# Minibinder variants against a Lichenicoccus roseus pyrophosphokinase

The target was 2-amino-4-hydroxy-6-hydroxymethyldihydropteridine pyrophosphokinase from Lichenicoccus roseus.

Target sequence: MLILVAVGANLPGPWGDRPITTCLRAVQEVASLPGLRLQAVSAWYGSAAMPPSGQPDYVNGVIRLQGTAQVEPAWLLSALHRIEAAAGRVRSVANAARSLDLDLLAVGDVIRPAGVEPGSGPVLPHPRLAERSFVLQPLRDVCPDWVDPRDGRTVEALIAAVEAAPGPHGCGAASQPLLWNIPQR

Starting binder: MKKYYEYKAKIPDITEDEAKEIAKEAFKTAKLLHEDDEDVELDVWVEFDGDDDDDAYIRMNIGKLEPISR

The predicted pose of the binder on its target:
Amino acid sequence: MLILVAVGANLPGPWGDRPITTCLRAVQEVASLPGLRLQAVSAWYGSAAMPPSGQPDYVNGVIRLQGTAQVEPAWLLSALHRIEAAAGRVRSVANAARSLDLDLLAVGDVIRPAGVEPGSGPVLPHPRLAERSFVLQPLRDVCPDWVDPRDGRTVEALIAAVEAAPGPHGCGAASQPLLWNIPQR
Amino acid sequence: MKKYYEYKAKIPDITEDEAKEIAKEAFKTAKLLHEDDEDVELDVWVEFDGDDDDDAYIRMNIGKLEPISR
């Protein structure tokens, strides 16, 4: 079963860790979850930067994993939240505590609408993935043939739509790769 | 004979210790991608371009050993 996870970090860690280091460690944690096997890691992208030194405010990537049929979306979302919390708890600094974001983007072709109760499980595909160039660009790296199961749009069509969006609603900031793709098998 | 793929990334304004840490974590992540392939060699290292105030490059080579018998 195809599993897509967005990985992002936006602040230095409490020990001066770069956001990219946080992201790489998070990938290792996600890949170690029961029933998952890492298949691909995107290039790492920076959001449109302020600071002038070339340090991006945000680093983003997407990973592709293979999941067994026993991997349930609600369990997986809870596991991702625990990894986020552990990264913050381990560092114990306010900035570091909020520096890691893990978003469950897709589980196969599963469509899950928003639930009415807290903890009703993930909305799938992720409700804002179609609005985010910093998700769609790395998504294309690891799954160029991905099709949104809700409406049949390709990843290229989604990227084109975001890049055509005017003003602040097109908040897909231009991204620049920080690291290359890790070599795939 | 090995087939090698060279990958490199430029990281501006980075210290040597930071670059080594990123390279170490990139190596661990690459090992996970290739953990089931026992004939793959993976090298990850840091190169600095010029003196102390220059950029660092993190380079990764991955080589796959070809079978001895063809």

All structures and binding effects here were predicted computationally, not measured.

## The binder's helix and flanking loops

Asp36→Ala changed a binder loop residue that only grazed target Arg37 and Arg185. This variant was predicted to bind worse than the starting binder, which remained the working design. Ala36 rested against target Arg37, but the binder shifted, and its Tyr7, Thr29 and Leu33 lost contact with target Pro183, Val27 and Ile182, respectively. A negative charge near the arginines may have helped position it.

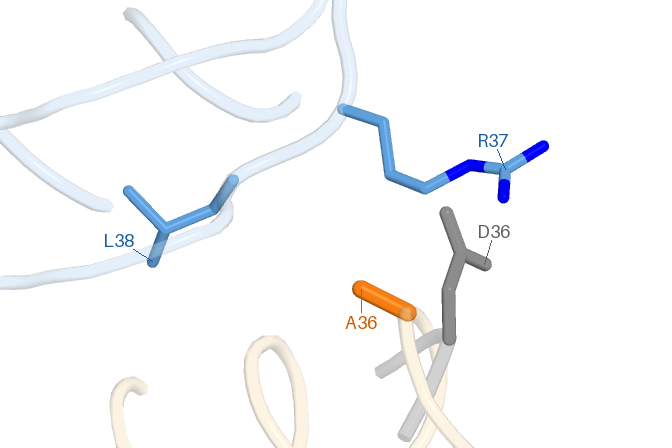
Asp36→Ala near target Arg37 and Leu38, with the old binder overlaid on the new pose, the old side chain gray, the new one orange and target residues blue. Here and below, any dashes link polar atoms that lie close in one sampled model; the discussion ignores those that don't recur across predictions.

Leu33→His altered a helix residue that lay against target Leu38, Gln39, Ala40, Val41 and Ile182. The swap left a far weaker binder in the prediction. The variant could not be placed reliably on the target, perhaps because a polar ring suited this largely hydrophobic patch poorly.

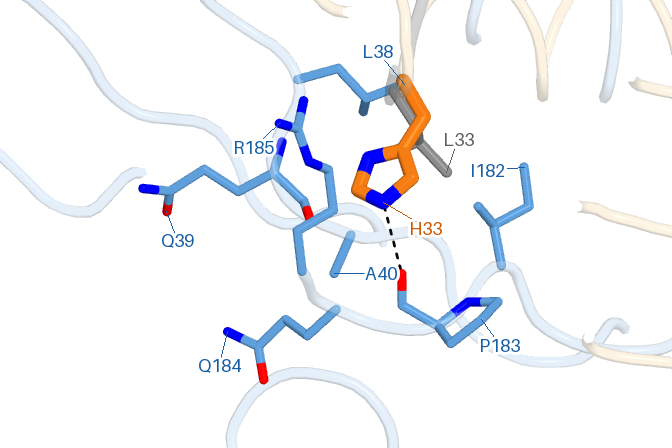
Leu33→His beside target Leu38, Gln39, Ala40 and Ile182.

Thr29→Asp replaced a helix residue that touched target Val27 and Ile182 and hydrogen-bonded to target Gln28. The computed outcome was a large loss of binding. No dependable bound structure emerged, but the swap presumably removed a useful methyl group and forced a charge against nonpolar side chains.

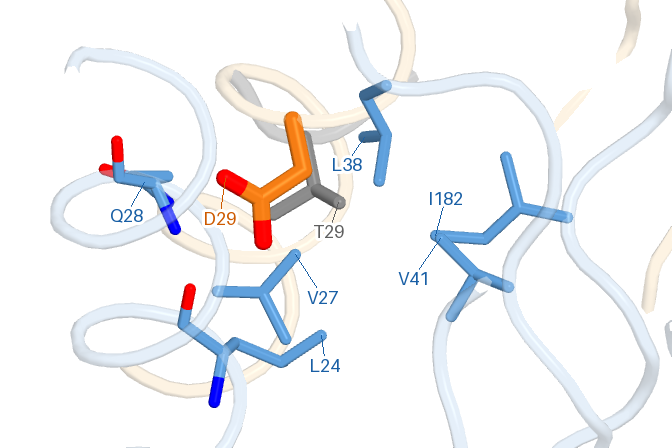
Thr29→Asp, with the variant overlaid on the earlier pose, near target Val27, Gln28 and Ile182.

Glu18→His changed a helix residue that lay along target Arg18 and formed a salt bridge with it. In this variant, the modelled interaction was greatly weakened. Its position on the target was uncertain. Histidine cannot supply a negative charge, so losing the salt bridge was a likely cause.

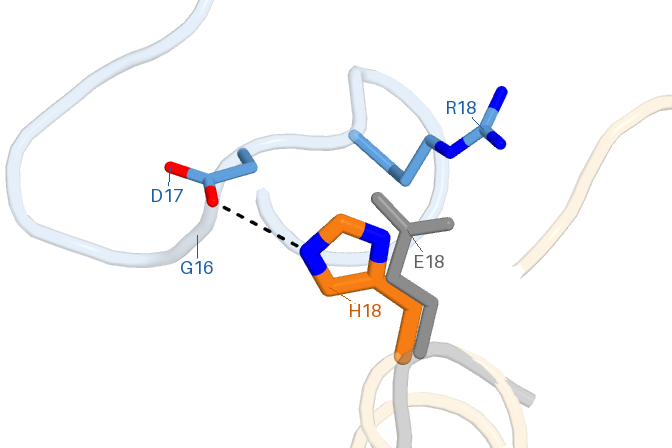
Glu18→His near target Gly16, Asp17 and Arg18.

Pro12→Glu put an acid in a binder loop, where proline had only brushed target Arg18. Predicted binding held roughly steady, and the working design kept its proline. Glu12 made similarly little contact, which may explain the tolerance. A salt bridge appeared between binder Asp36 and target Arg37 without evident benefit.

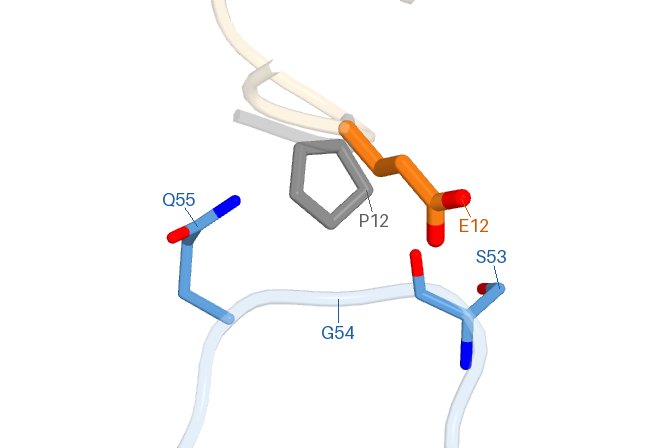
Pro12→Glu, shown with target Ser53, Gly54 and Gln55.

## The first strand and the helix's contact face

Ala9→Ser added a hydroxyl to a residue on the binder's first strand that sat against target Leu179 and Trp180. The variant was predicted to bind better and became the working design. Ser9 still touched Leu179 and now hydrogen-bonded to Trp180, suggesting that a small polar group fitted well here. Elsewhere, binder Ala30 met target Ile182, binder Asp36 formed a salt bridge with target Arg37, and the backbone of binder Pro12 hydrogen-bonded to target Arg18.

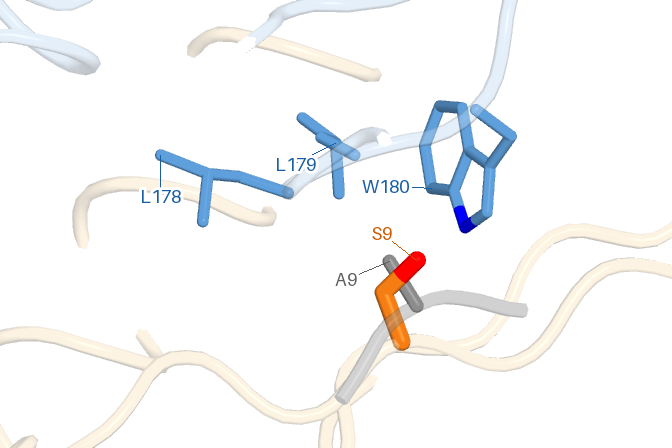
Ala9→Ser beside target Leu178, Leu179 and Trp180.

Leu33→Arg replaced the helix leucine, which in the working design contacted target Leu38, Gln39 and Ile182. The swap left a binder expected to be much weaker. As with histidine, no reliable placement was found. A long, charged side chain was probably costly to bury in this patch.

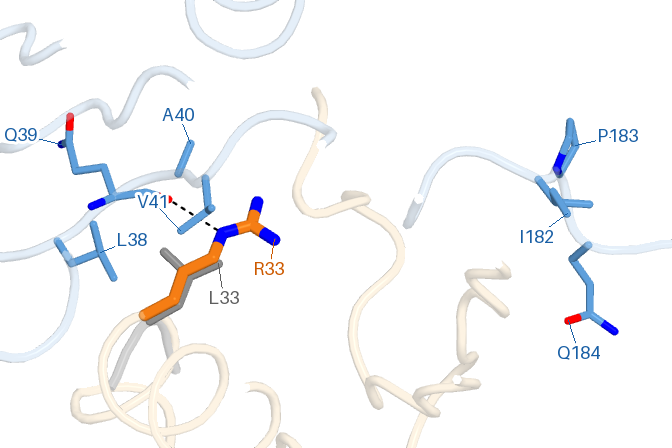
Leu33→Arg near target Leu38, Gln39, Val41 and Ile182.

Ile22→Tyr enlarged a helix residue that rested on target Ile20. The predicted result was a loss of binding. Tyr22 reached target Leu24 as well as Ile20, but binder Glu21 and Glu25 lost their salt bridges to target Arg25, and binder Glu18 came close to the like-charged target Asp17. The bulky ring seemed to gain packing at the expense of the helix's charge pairing.

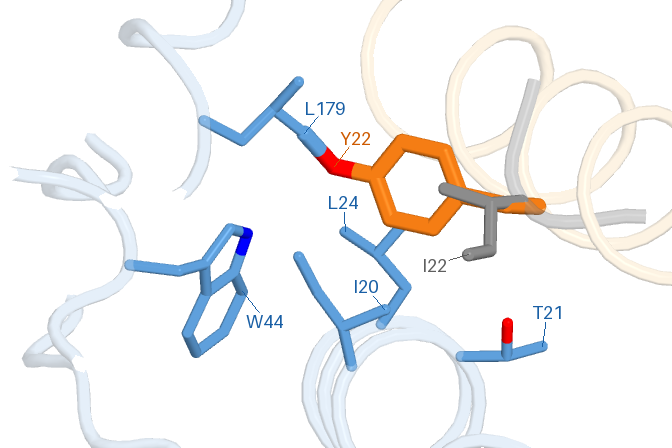
Ile22→Tyr near target Ile20, Thr21 and Leu24.

Ser9→Leu exchanged the serine that touched target Leu179 and hydrogen-bonded to target Trp180 for a larger, nonpolar residue. The computed interaction was weakened, so serine stayed. Leu9 contacted target Leu178, Leu179 and Trp180, but the hydrogen bond was gone, and binder Ala30, Asp37 and Ile58 lost contact with target Ile182, Arg185 and Leu179, respectively. The extra bulk may have propped the surfaces apart.

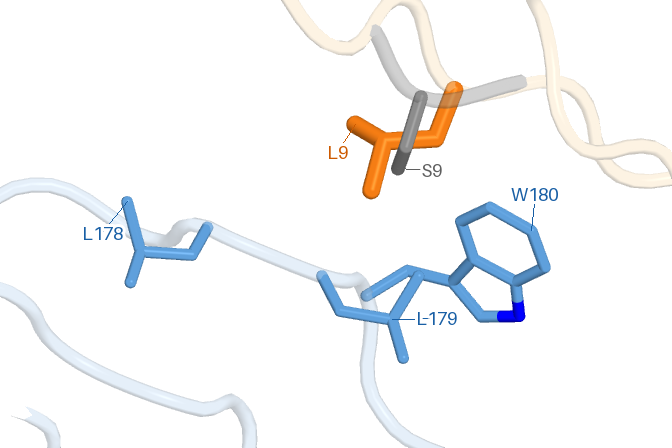
Ser9→Leu beside target Leu178, Leu179 and Trp180.

Leu33→Val shortened the helix side chain lying against target Leu38, Gln39 and Ile182. Modelled binding improved, and Val33 joined Ser9 in the working design. Valine kept those contacts and added target Ala40, while binder Val44 reached target Trp180. Binder Pro12 lost its backbone hydrogen bond, and Ser9 traded its earlier bond to Trp180 for one to that residue's backbone. A compact, fully nonpolar side chain may have let the binder settle more snugly.

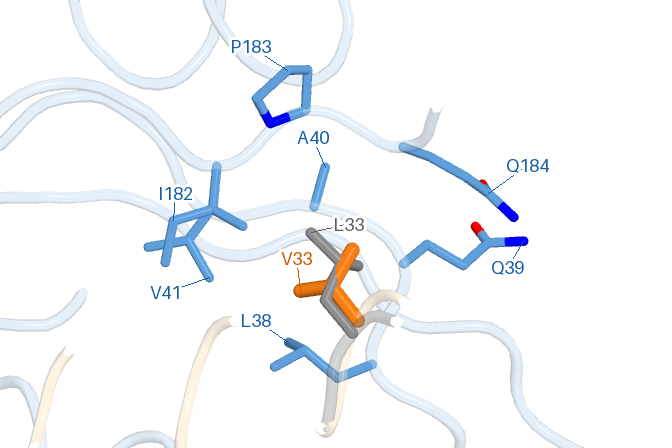
Leu33→Val beside target Leu38, Gln39, Ala40 and Ile182.

Tyr5→Glu changed a residue on the binder's first strand that had no consistent contact with the target. The variant was predicted to bind far worse. It had no trustworthy bound arrangement, and the contacts did not explain the loss. The tyrosine may have supported the binder's own fold.

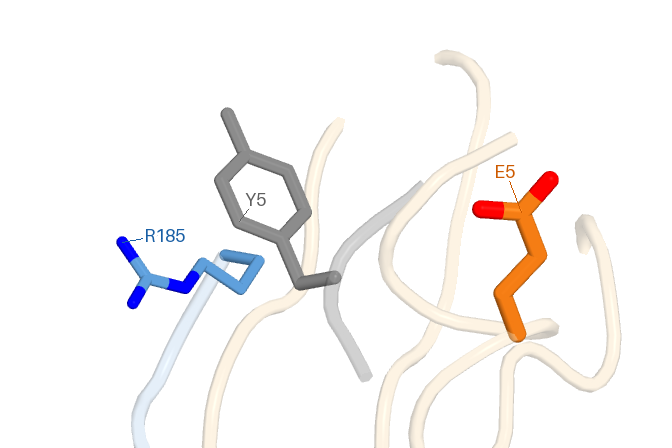
Tyr5→Glu, with the variant overlaid on the earlier pose, shown with target Arg185.

Val33→Thr put a hydroxyl in place of a methyl group on the valine touching target Leu38, Gln39, Ala40 and Ile182. This left a far weaker binder by prediction. Thr33 retained only Leu38 and Gln39. Binder Thr29 also parted from target Ile182, binder His34 from target Arg185, and binder Ser9 from the backbone of target Trp180. Because threonine and valine are nearly the same shape, polarity was the likely problem.

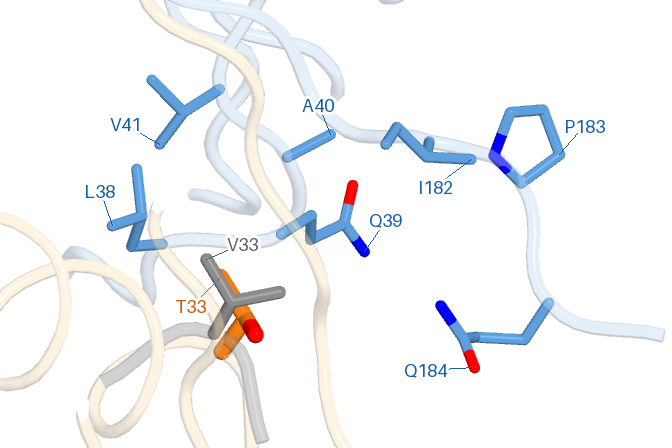
Val33→Thr beside target Leu38, Gln39, Ala40 and Ile182.

## Around target Trp180 and Arg18

Met60→Tyr replaced a residue on the binder's third strand that nestled against target Trp180 and Ile182. The modelled outcome was a large drop in binding. Tyr60 made no lasting contact with the target. Binder Val44 lost Trp180, and binder Ile58 lost both its backbone hydrogen bond to Trp180 and its contact with target Leu179. A rigid ring probably could not fit where the flexible methionine had.

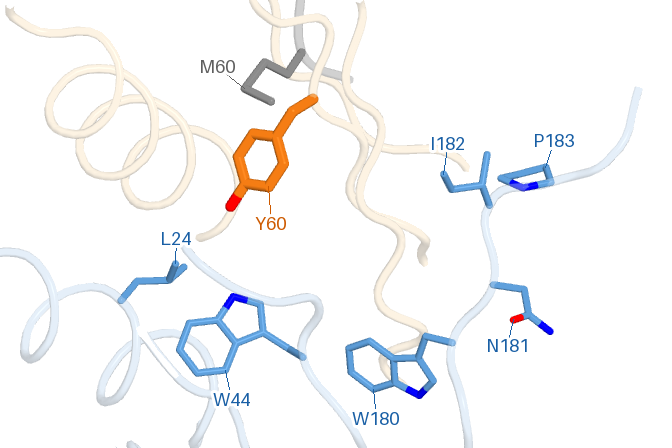
Met60→Tyr near target Trp180, Ile182 and Pro183.

Ala26→Pro changed a mid-helix residue that touched target Trp180. In this variant, the predicted interaction was severely weakened. No bound structure could be assigned with confidence. Proline lacks the backbone NH needed for helical hydrogen bonding, so it probably distorted the helix that carried much of the interface.

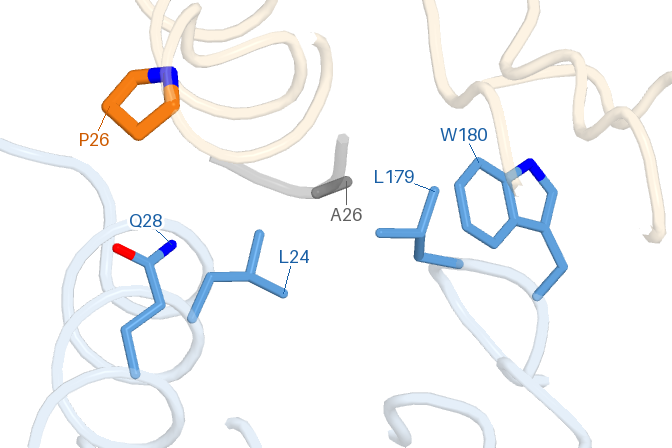
Ala26→Pro, with the variant overlaid on the earlier pose, near target Leu24, Gln28 and Trp180.

Ile14→Tyr enlarged a binder loop residue that leaned on target Arg18. Computed binding deteriorated relative to the working design. Tyr14 kept that contact and added target Ile20, so the contacts alone did not account for the decline.

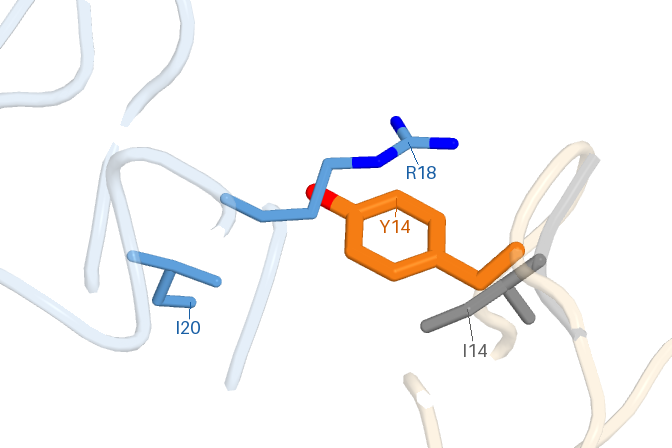
Ile14→Tyr beside target Arg18 and Ile20.

Val44→Phe placed an aromatic ring on the binder's second strand, where valine had touched target Trp180. The variant was expected to bind much worse. Phe44 still touched Trp180, and no change in contacts explained the result. The ring may have crowded the binder's core.

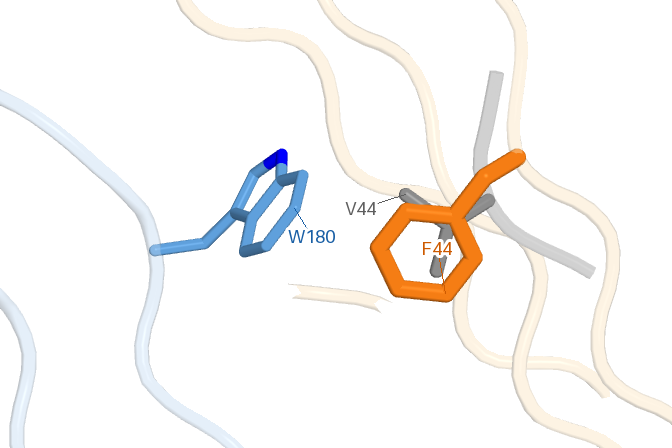
Val44→Phe beside target Trp180.

## The whole interface

The best design carried Ala9→Ser and Leu33→Val. It was predicted to bind far better than the starting binder, and its interface was modelled with confidence.

Final binder: MKKYYEYKSKIPDITEDEAKEIAKEAFKTAKLVHEDDEDVELDVWVEFDGDDDDDAYIRMNIGKLEPISR

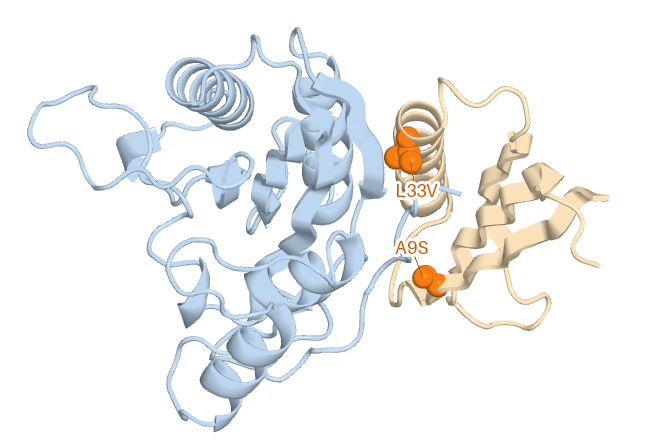
The final complex, with the target pale blue, the binder pale orange and the changed side chains, Ser9 and Val33, as orange spheres.

The predictions favored a compact, nonpolar residue at binder position 33, facing target Leu38, Gln39, Ala40 and Ile182. Valine did better than leucine, while histidine, arginine and even threonine were strongly disfavored. At binder position 9, they favored a small hydrogen-bonding side chain, with serine ahead of alanine and leucine.

Target Trp180 was surrounded in the modelled complex by binder Tyr7, Ala26, Val44, Ile58 and Met60, a largely hydrophobic set. The target's arginines paired with acids, namely binder Glu18 with Arg18, Glu21 and Glu25 with Arg25, and Asp36 with Arg37. Binder Thr29 combined nonpolar packing with a hydrogen bond to target Gln28.

The predictions argued against removing the binder's acids at 18 or 36, putting an acid at 5 or 29, or placing proline mid-helix. They also disfavored large aromatic rings at 14, 22, 44 and 60, even where the ring reached more of the target.